A binder for this site on the HicB family antitoxin, from a type II toxin-antitoxin system of Euryarchaeota, has a mixed surface to cover. Greasy side chains on a helix and neighbouring strands lie among charged groups and exposed loop backbone, which need polar partners if they lose their water.

Target sequence: MPEVLLNLKIEKLEEGGYLATSEELQGLVAQGRTIAETLEIAQDVARKLIESYQEHGDPLPFDLSETEANTKYSVKIPVGVV

Starting minibinder, 63 residues: MSELEKRLIRLRRRMRKVRKKMIKETNKASASGSKSAKKAFKLVKEFFELNKEYEEVKRELEQ

Predicted structure:
């Protein structure tokens, strides 16, 4: 199963928690108590949105970008520390 | 057309409508901060429930 890459904007909320949105995939919204949880939810929402576009024959609002062999990807990951 | 097929079509249409509403509400939340986020989250929950029902109906049709 191929993976596609999606850019997210993550905002820390004043009331606590994090909000994820995407300019590329409008309609994506996810909120969790940590960045890690928010990313998991965002992936699930994104998958369901993409599937809905495809099942209706609607064009996706962005180009799907699959990972490429021999390409280095630089990412930041959330690490929970006690 | 079977009742399951009719239900699948109705679920597709409803999911497309909810998706369009999600786009509108998340655009408002981006423009004005998180004030519209509550509506967007309710729509995401509705979308997930519809998707679950849609997948159940698909499975029944494939049997």
């Amino acid at each position: 199963m191929p993976e596609v890459l999606l850019n997210l904007k993550i905002e820390k909320l004043e009331e606590g928690g994090y909000l994820a949105t995407s300019e590329e995939l409008q309609g994506l919204v996810a909120q969790g108590r940590t960045i890690a949880e928010t990313l998991e939810i965002a992936q699930d929402v994104a998958r369901k949105l993409i599937e809905s576009y495809q099942e209706h024959g609607d064009p996706l609002p962005f180009d799907l970008s699959e990972t490429e062999a021999n390409t280095k990807y630089s990412v930041k990951i959330p690490v929970g520390v006690v | 057309m079977s009742e399951l097929e009719k239900r699948l079509i109705r679920l597709r249409r409803r999911m497309r409508k909810v998706r369009k509403k999600m786009i509108k509400e998340t655009n408002k939340a981006s423009a004005s901060g998180s004030k519209s986020a509550k509506k967007a989250f309710k729509l995401v929950k509705e979308f997930f429930e519809l998707n679950k029902e849609y997948e159940e109906v698909k499975r029944e049709l494939e049997q």

All structures and effects on binding here came from computation, not experiment.

The binder began with two helices against the target. Helix 1 ran from the target's H56 and D58 to its G27 loop, and helix 2 from the target's strands to its E55. Each design changed the best sequence so far, called the template.

## Design 1: I23→T

I23→T in helix 1 placed about level with the template in predicted binding and was not kept. Threonine preserved isoleucine's contact with target Q26 and added a hydrogen bond to its backbone. That bond may only have repaid the cost of displacing water.

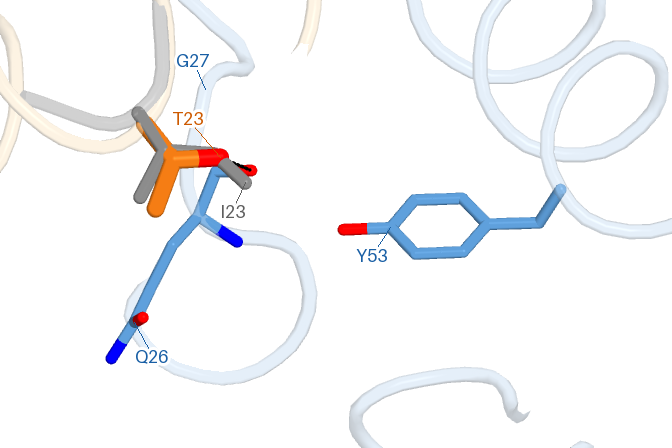
I23→T, with the old side chain gray, the new one orange, and target Q26, G27 and Y53 blue. These views use one predicted model apiece and draw its polar contacts as dashes; the text counts only contacts that most of the models share.

## Design 2: T26→M + F41→E

T26→M + F41→E made for a worse predicted binder. T26 in helix 1 had hydrogen-bonded to the target's G27 backbone, while F41 in helix 2 covered target L19, V29, A30 and Q31. The variant could not be placed reliably. Losing the hydroxyl or putting charge on a greasy patch could each have been responsible.

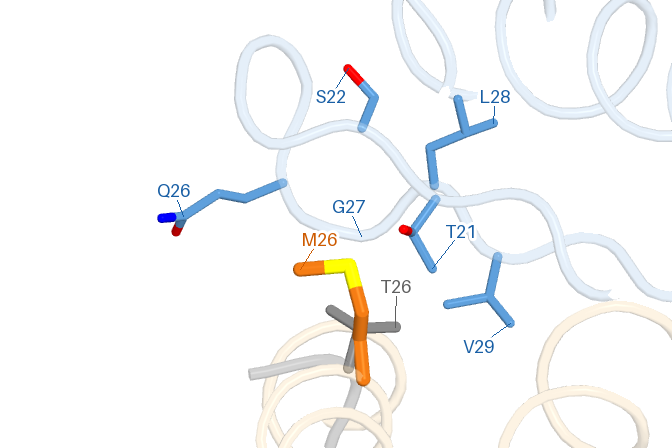
T26→M beside target Q26, G27, L28 and V29.

## Design 3: E55→V + K58→L

For E55→V + K58→L in helix 2, computed binding was lower. The binder's E55 had sat near the like-charged target E55, with which K58 formed a salt bridge. No dependable pose emerged, but losing the attraction may have outweighed relieving the repulsion.

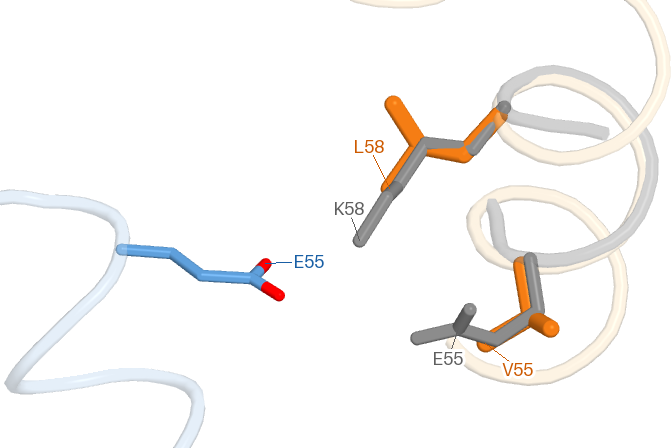
E55→V + K58→L laid onto the earlier design's pose, beside target E55.

## Design 4: A37→K

The prediction for A37→K was a gain of affinity, and it became the template. Alanine in helix 2 had made no lasting contact, whereas lysine reached target L19, probably helped by its long hydrocarbon stem. Elsewhere, binder R12 gained a salt bridge to target E55, and the two E55 residues were no longer close, so the benefit may have been partly indirect.

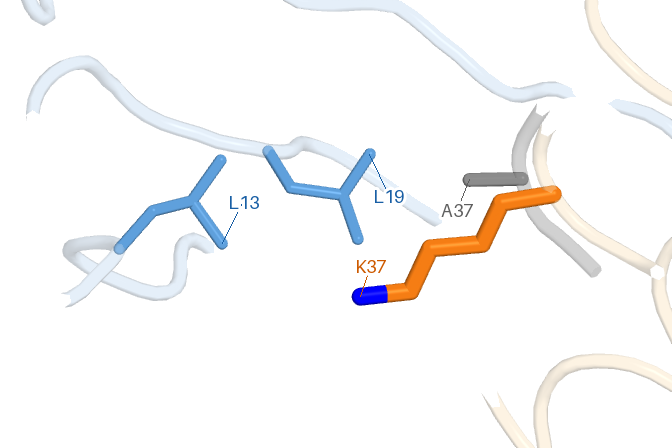
A37→K beside target L13 and L19.

## Design 5: F48→L

After F48→L in helix 2, the binder showed a gain in modelled affinity, and the change was kept. Phenylalanine had touched target D44, V45 and K48. Leucine touched only V45, which binder V44 now reached too. The smaller side chain may have let the helix settle more snugly.

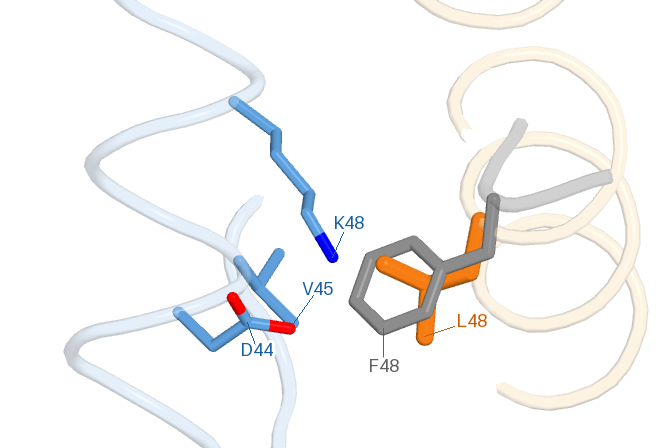
F48→L beside target D44, V45 and K48.

## Design 6: R12→Y + R16→N

The predicted outcome of R12→Y + R16→N was a large loss of binding. In helix 1, R12 had paired with target E55, and R16 with target D58 while resting on H56. The new pose was uncertain. Neutral replacements cannot form those salt bridges, a likely cause, though neither change was isolated here.

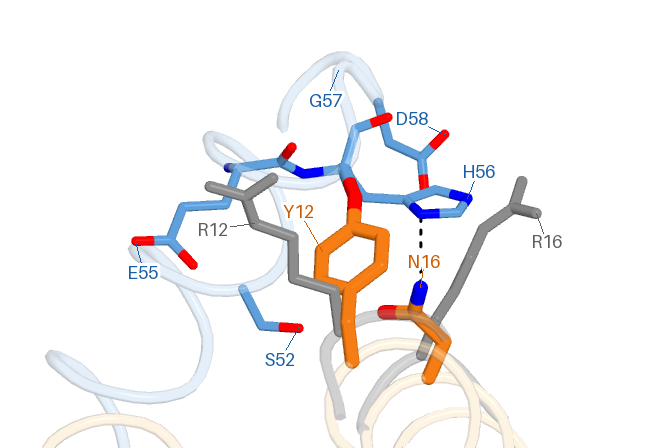
R12→Y + R16→N beside target E55, H56 and D58.

## Design 7: M22→I

M22→I in helix 1 fell far below the template in computed binding. Methionine had spanned target G27 and L49, but isoleucine reached only G27. Binder T26 also lost its hydrogen bond to target G27 and its contact with V29. A shorter, branched side chain apparently could not fill the same space.

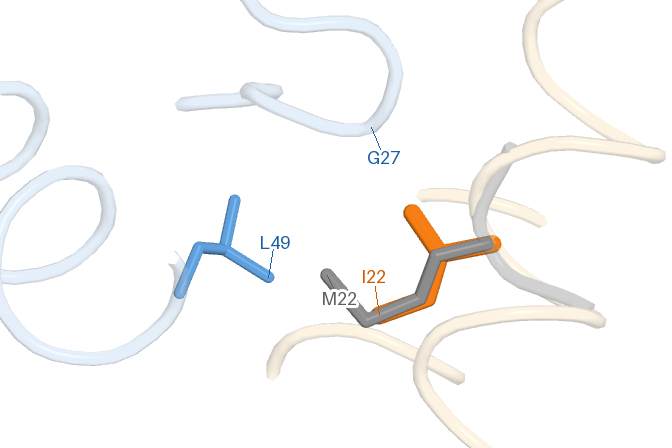
M22→I beside target G27 and L49.

## Design 8: V44→F

V44→F in helix 2 made for a much worse modelled binder. Valine had nestled against target V45, and with phenylalanine no convincing arrangement was found. The ring was probably too bulky for the gap between the helices.

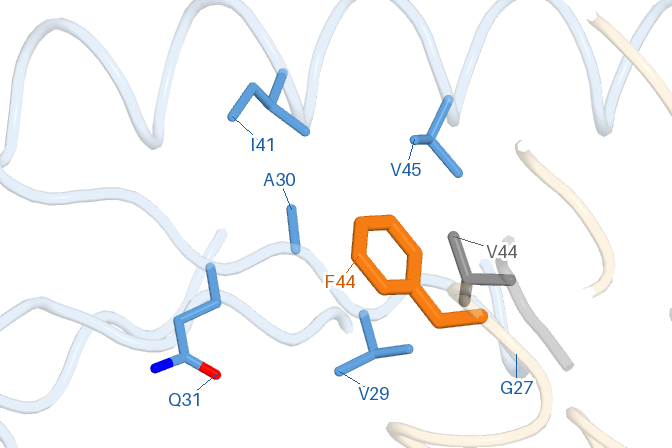
V44→F among target V29, A30, I41 and V45.

## Design 9: N51→V

For N51→V in helix 2, expected binding was lower. Both asparagine and valine lay against target K48, so the contacts did not explain the loss.

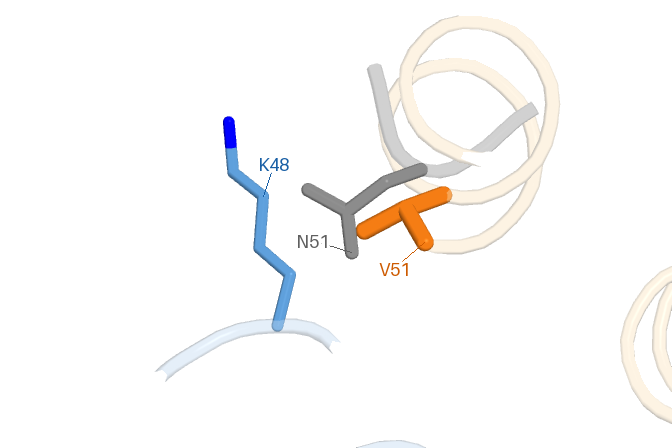
N51→V beside target K48.

## Design 10: T26→S + F41→L

The prediction for T26→S + F41→L was a large gain of affinity, and both changes entered the template. Serine kept the hydrogen bond to the target's G27 backbone while giving up contact with V29. F41 had by now been touching only target Q31, whereas leucine covered L19, V29, A30 and Q31.

Binder M15, R16 and R19 also formed new interactions with target H56, though some packing elsewhere was lost. The smaller pair may have seated the whole binder better, but their separate contributions remained unknown.

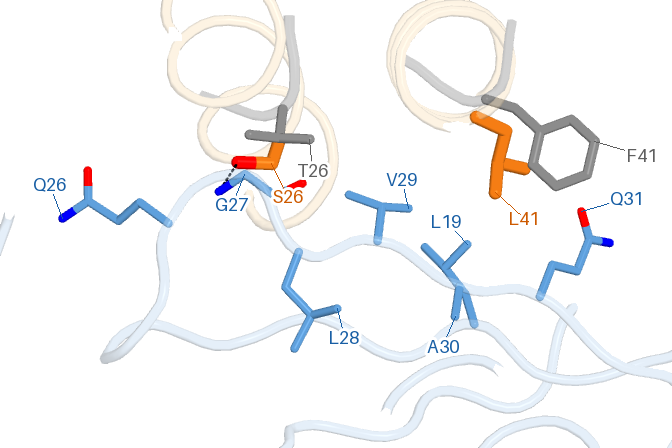
T26→S + F41→L beside target L19, G27, V29, A30 and Q31.

## Design 11: S30→A + L48→F

After S30→A + L48→F, the binder showed a loss in predicted affinity. In helix 1, alanine sat against target T21, which serine had only grazed. Phenylalanine regained target D44 and V45, but binder L41 lost target L19, binder V44 lost target V29, and K37 switched its salt bridge from target E11 to E15. This fitted the earlier preference for leucine at 48, although S30→A may have contributed.

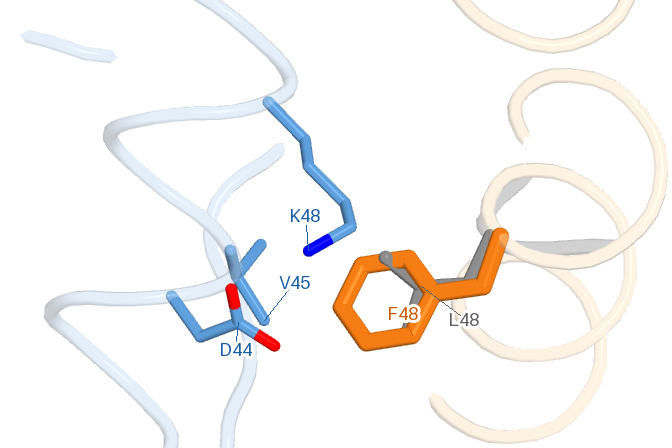
L48→F beside target D44, V45 and K48.

## Design 12: M22→L + F47→E

The computed outcome of M22→L + F47→E was a large loss of binding. M22 had touched target G27 and L49, and F47 in helix 2 had lain across target K48, L49 and S52. The variant had no trustworthy pose. Both changes plausibly disturbed the nonpolar cover over L49, one through shape and the other through charge.

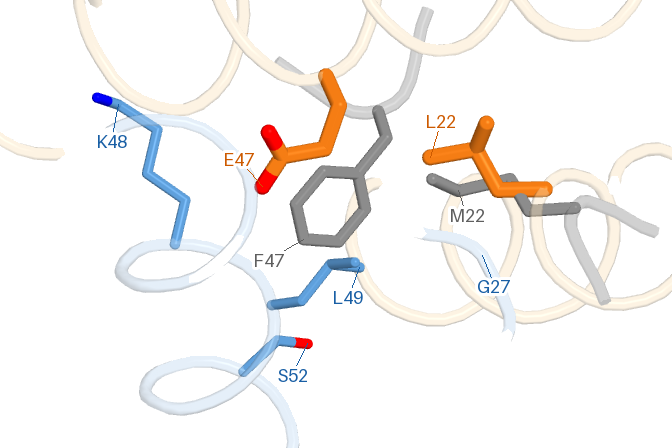
M22→L + F47→E beside target G27, K48, L49 and S52.

## Design 13: M22→Y

M22→Y placed far below the template in modelled binding. Where methionine had fitted against target G27 and L49, tyrosine gave no clear binding geometry. Its rigid ring may have been too wide for a space that suited a flexible chain.

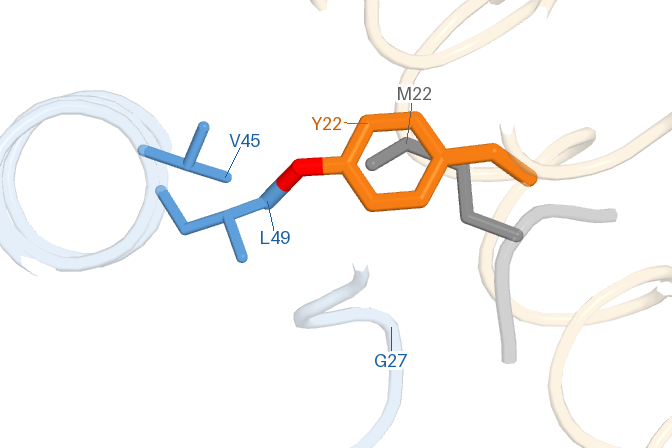
M22→Y beside target G27, V45 and L49.

## Design 14: M22→Q

M22→Q made for a far worse predicted binder. Glutamine kept contact with target G27 and hydrogen-bonded to its backbone, but lost L49. Hydrogen bonds from binder R19 to target H56 and binder N27 to target Q26 also disappeared. Glutamine is about as long as methionine, suggesting that this position needed nonpolar character as well as reach.

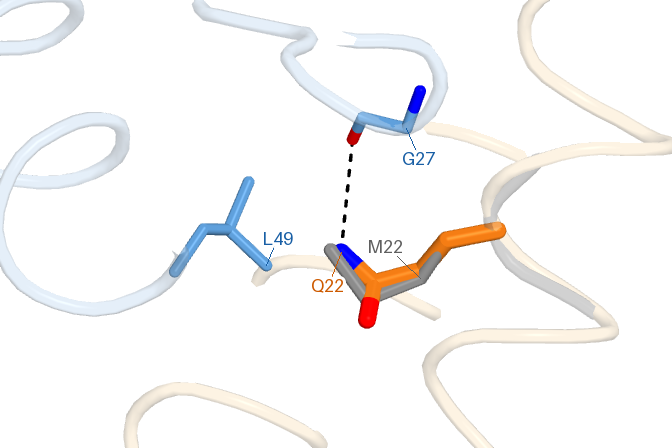
M22→Q beside target G27 and L49.

## Design 15: K58→Q

For K58→Q, computed binding was much lower. Lysine had rested against target E55 in a salt bridge, while glutamine scarcely reached it. Binder R12 picked up a bridge to that glutamate and contacts around target H56 shifted, apparently without compensating. This single change supported a role for the positive charge at 58.

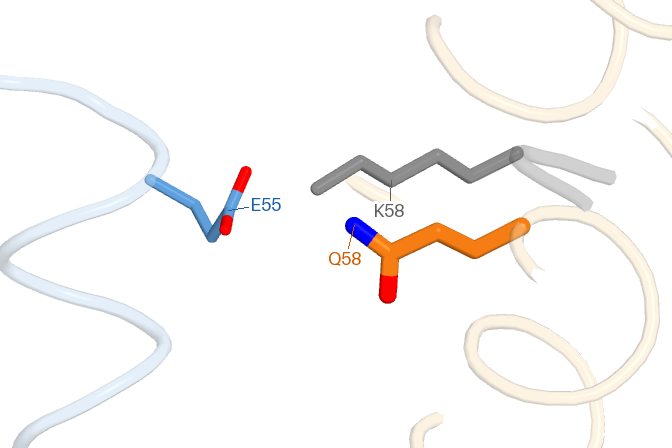
K58→Q beside target E55.

## Design 16: R16→L

The prediction for R16→L was a loss of affinity. Arginine had hydrogen-bonded to the target's H56 backbone and paired with D58, whereas leucine merely leaned on H56. Binder M15 and R19 lost their H56 contacts too. Nonpolar contact seemed a poor substitute for this polar network.

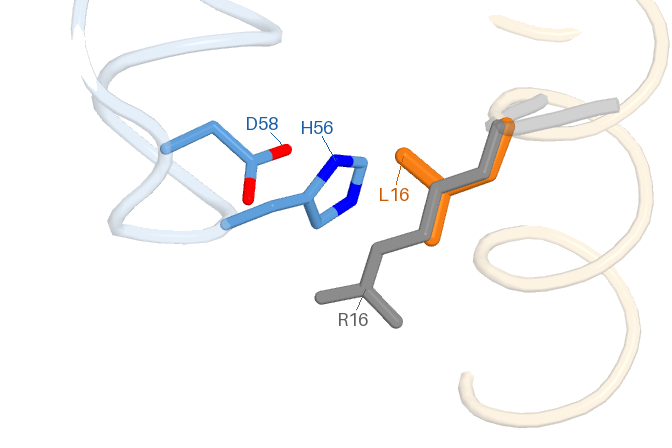
R16→L beside target H56 and D58.

## What the target wants

The best binder was design 10, carrying T26→S + A37→K + F41→L + F48→L. Its interface was modelled with confidence, and its predicted binding was far better than at the start.

Final sequence: MSELEKRLIRLRRRMRKVRKKMIKESNKASASGSKSKKKALKLVKEFLELNKEYEEVKRELEQ

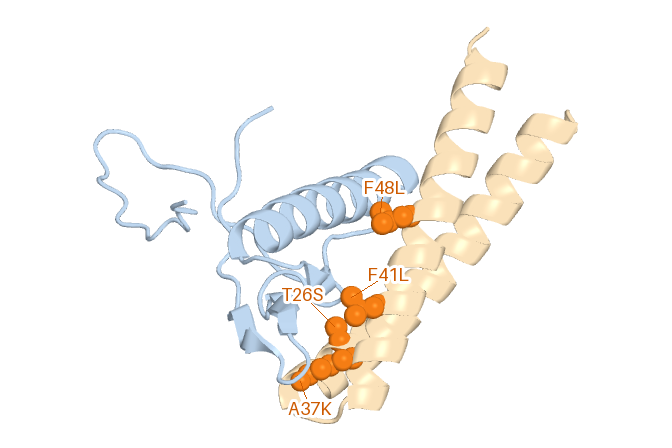
The final complex, with the target pale blue, the binder pale orange and the changed side chains as orange spheres.

In the middle of the interface, the predictions favored nonpolar side chains of closely matched size. Binder M22 spanned target G27 and L49, and every replacement tried there, alone or paired, fared far worse. F47 shared the cover over L49, though it was never changed alone. Elsewhere on helix 2, the favored designs had L41, V44 and L48 in place of phenylalanine, with the evidence for L41 coming from a paired change.

Around that core, they favored specific polar partners: a small hydroxyl at binder position 26 for the target's G27 backbone, and long, positive side chains facing the target's acids. Binder K37 paired with target E11 while lying on L13 and L19, binder R16 and R19 met target D58, and binder K58 met target E55.

The predictions argued against neutralizing R16 or K58, crowding the core with more rings, and probably against putting glutamate on the greasy patches. An extra hydrogen bond or a wider contact was not enough by itself, especially when neighbouring contacts were lost.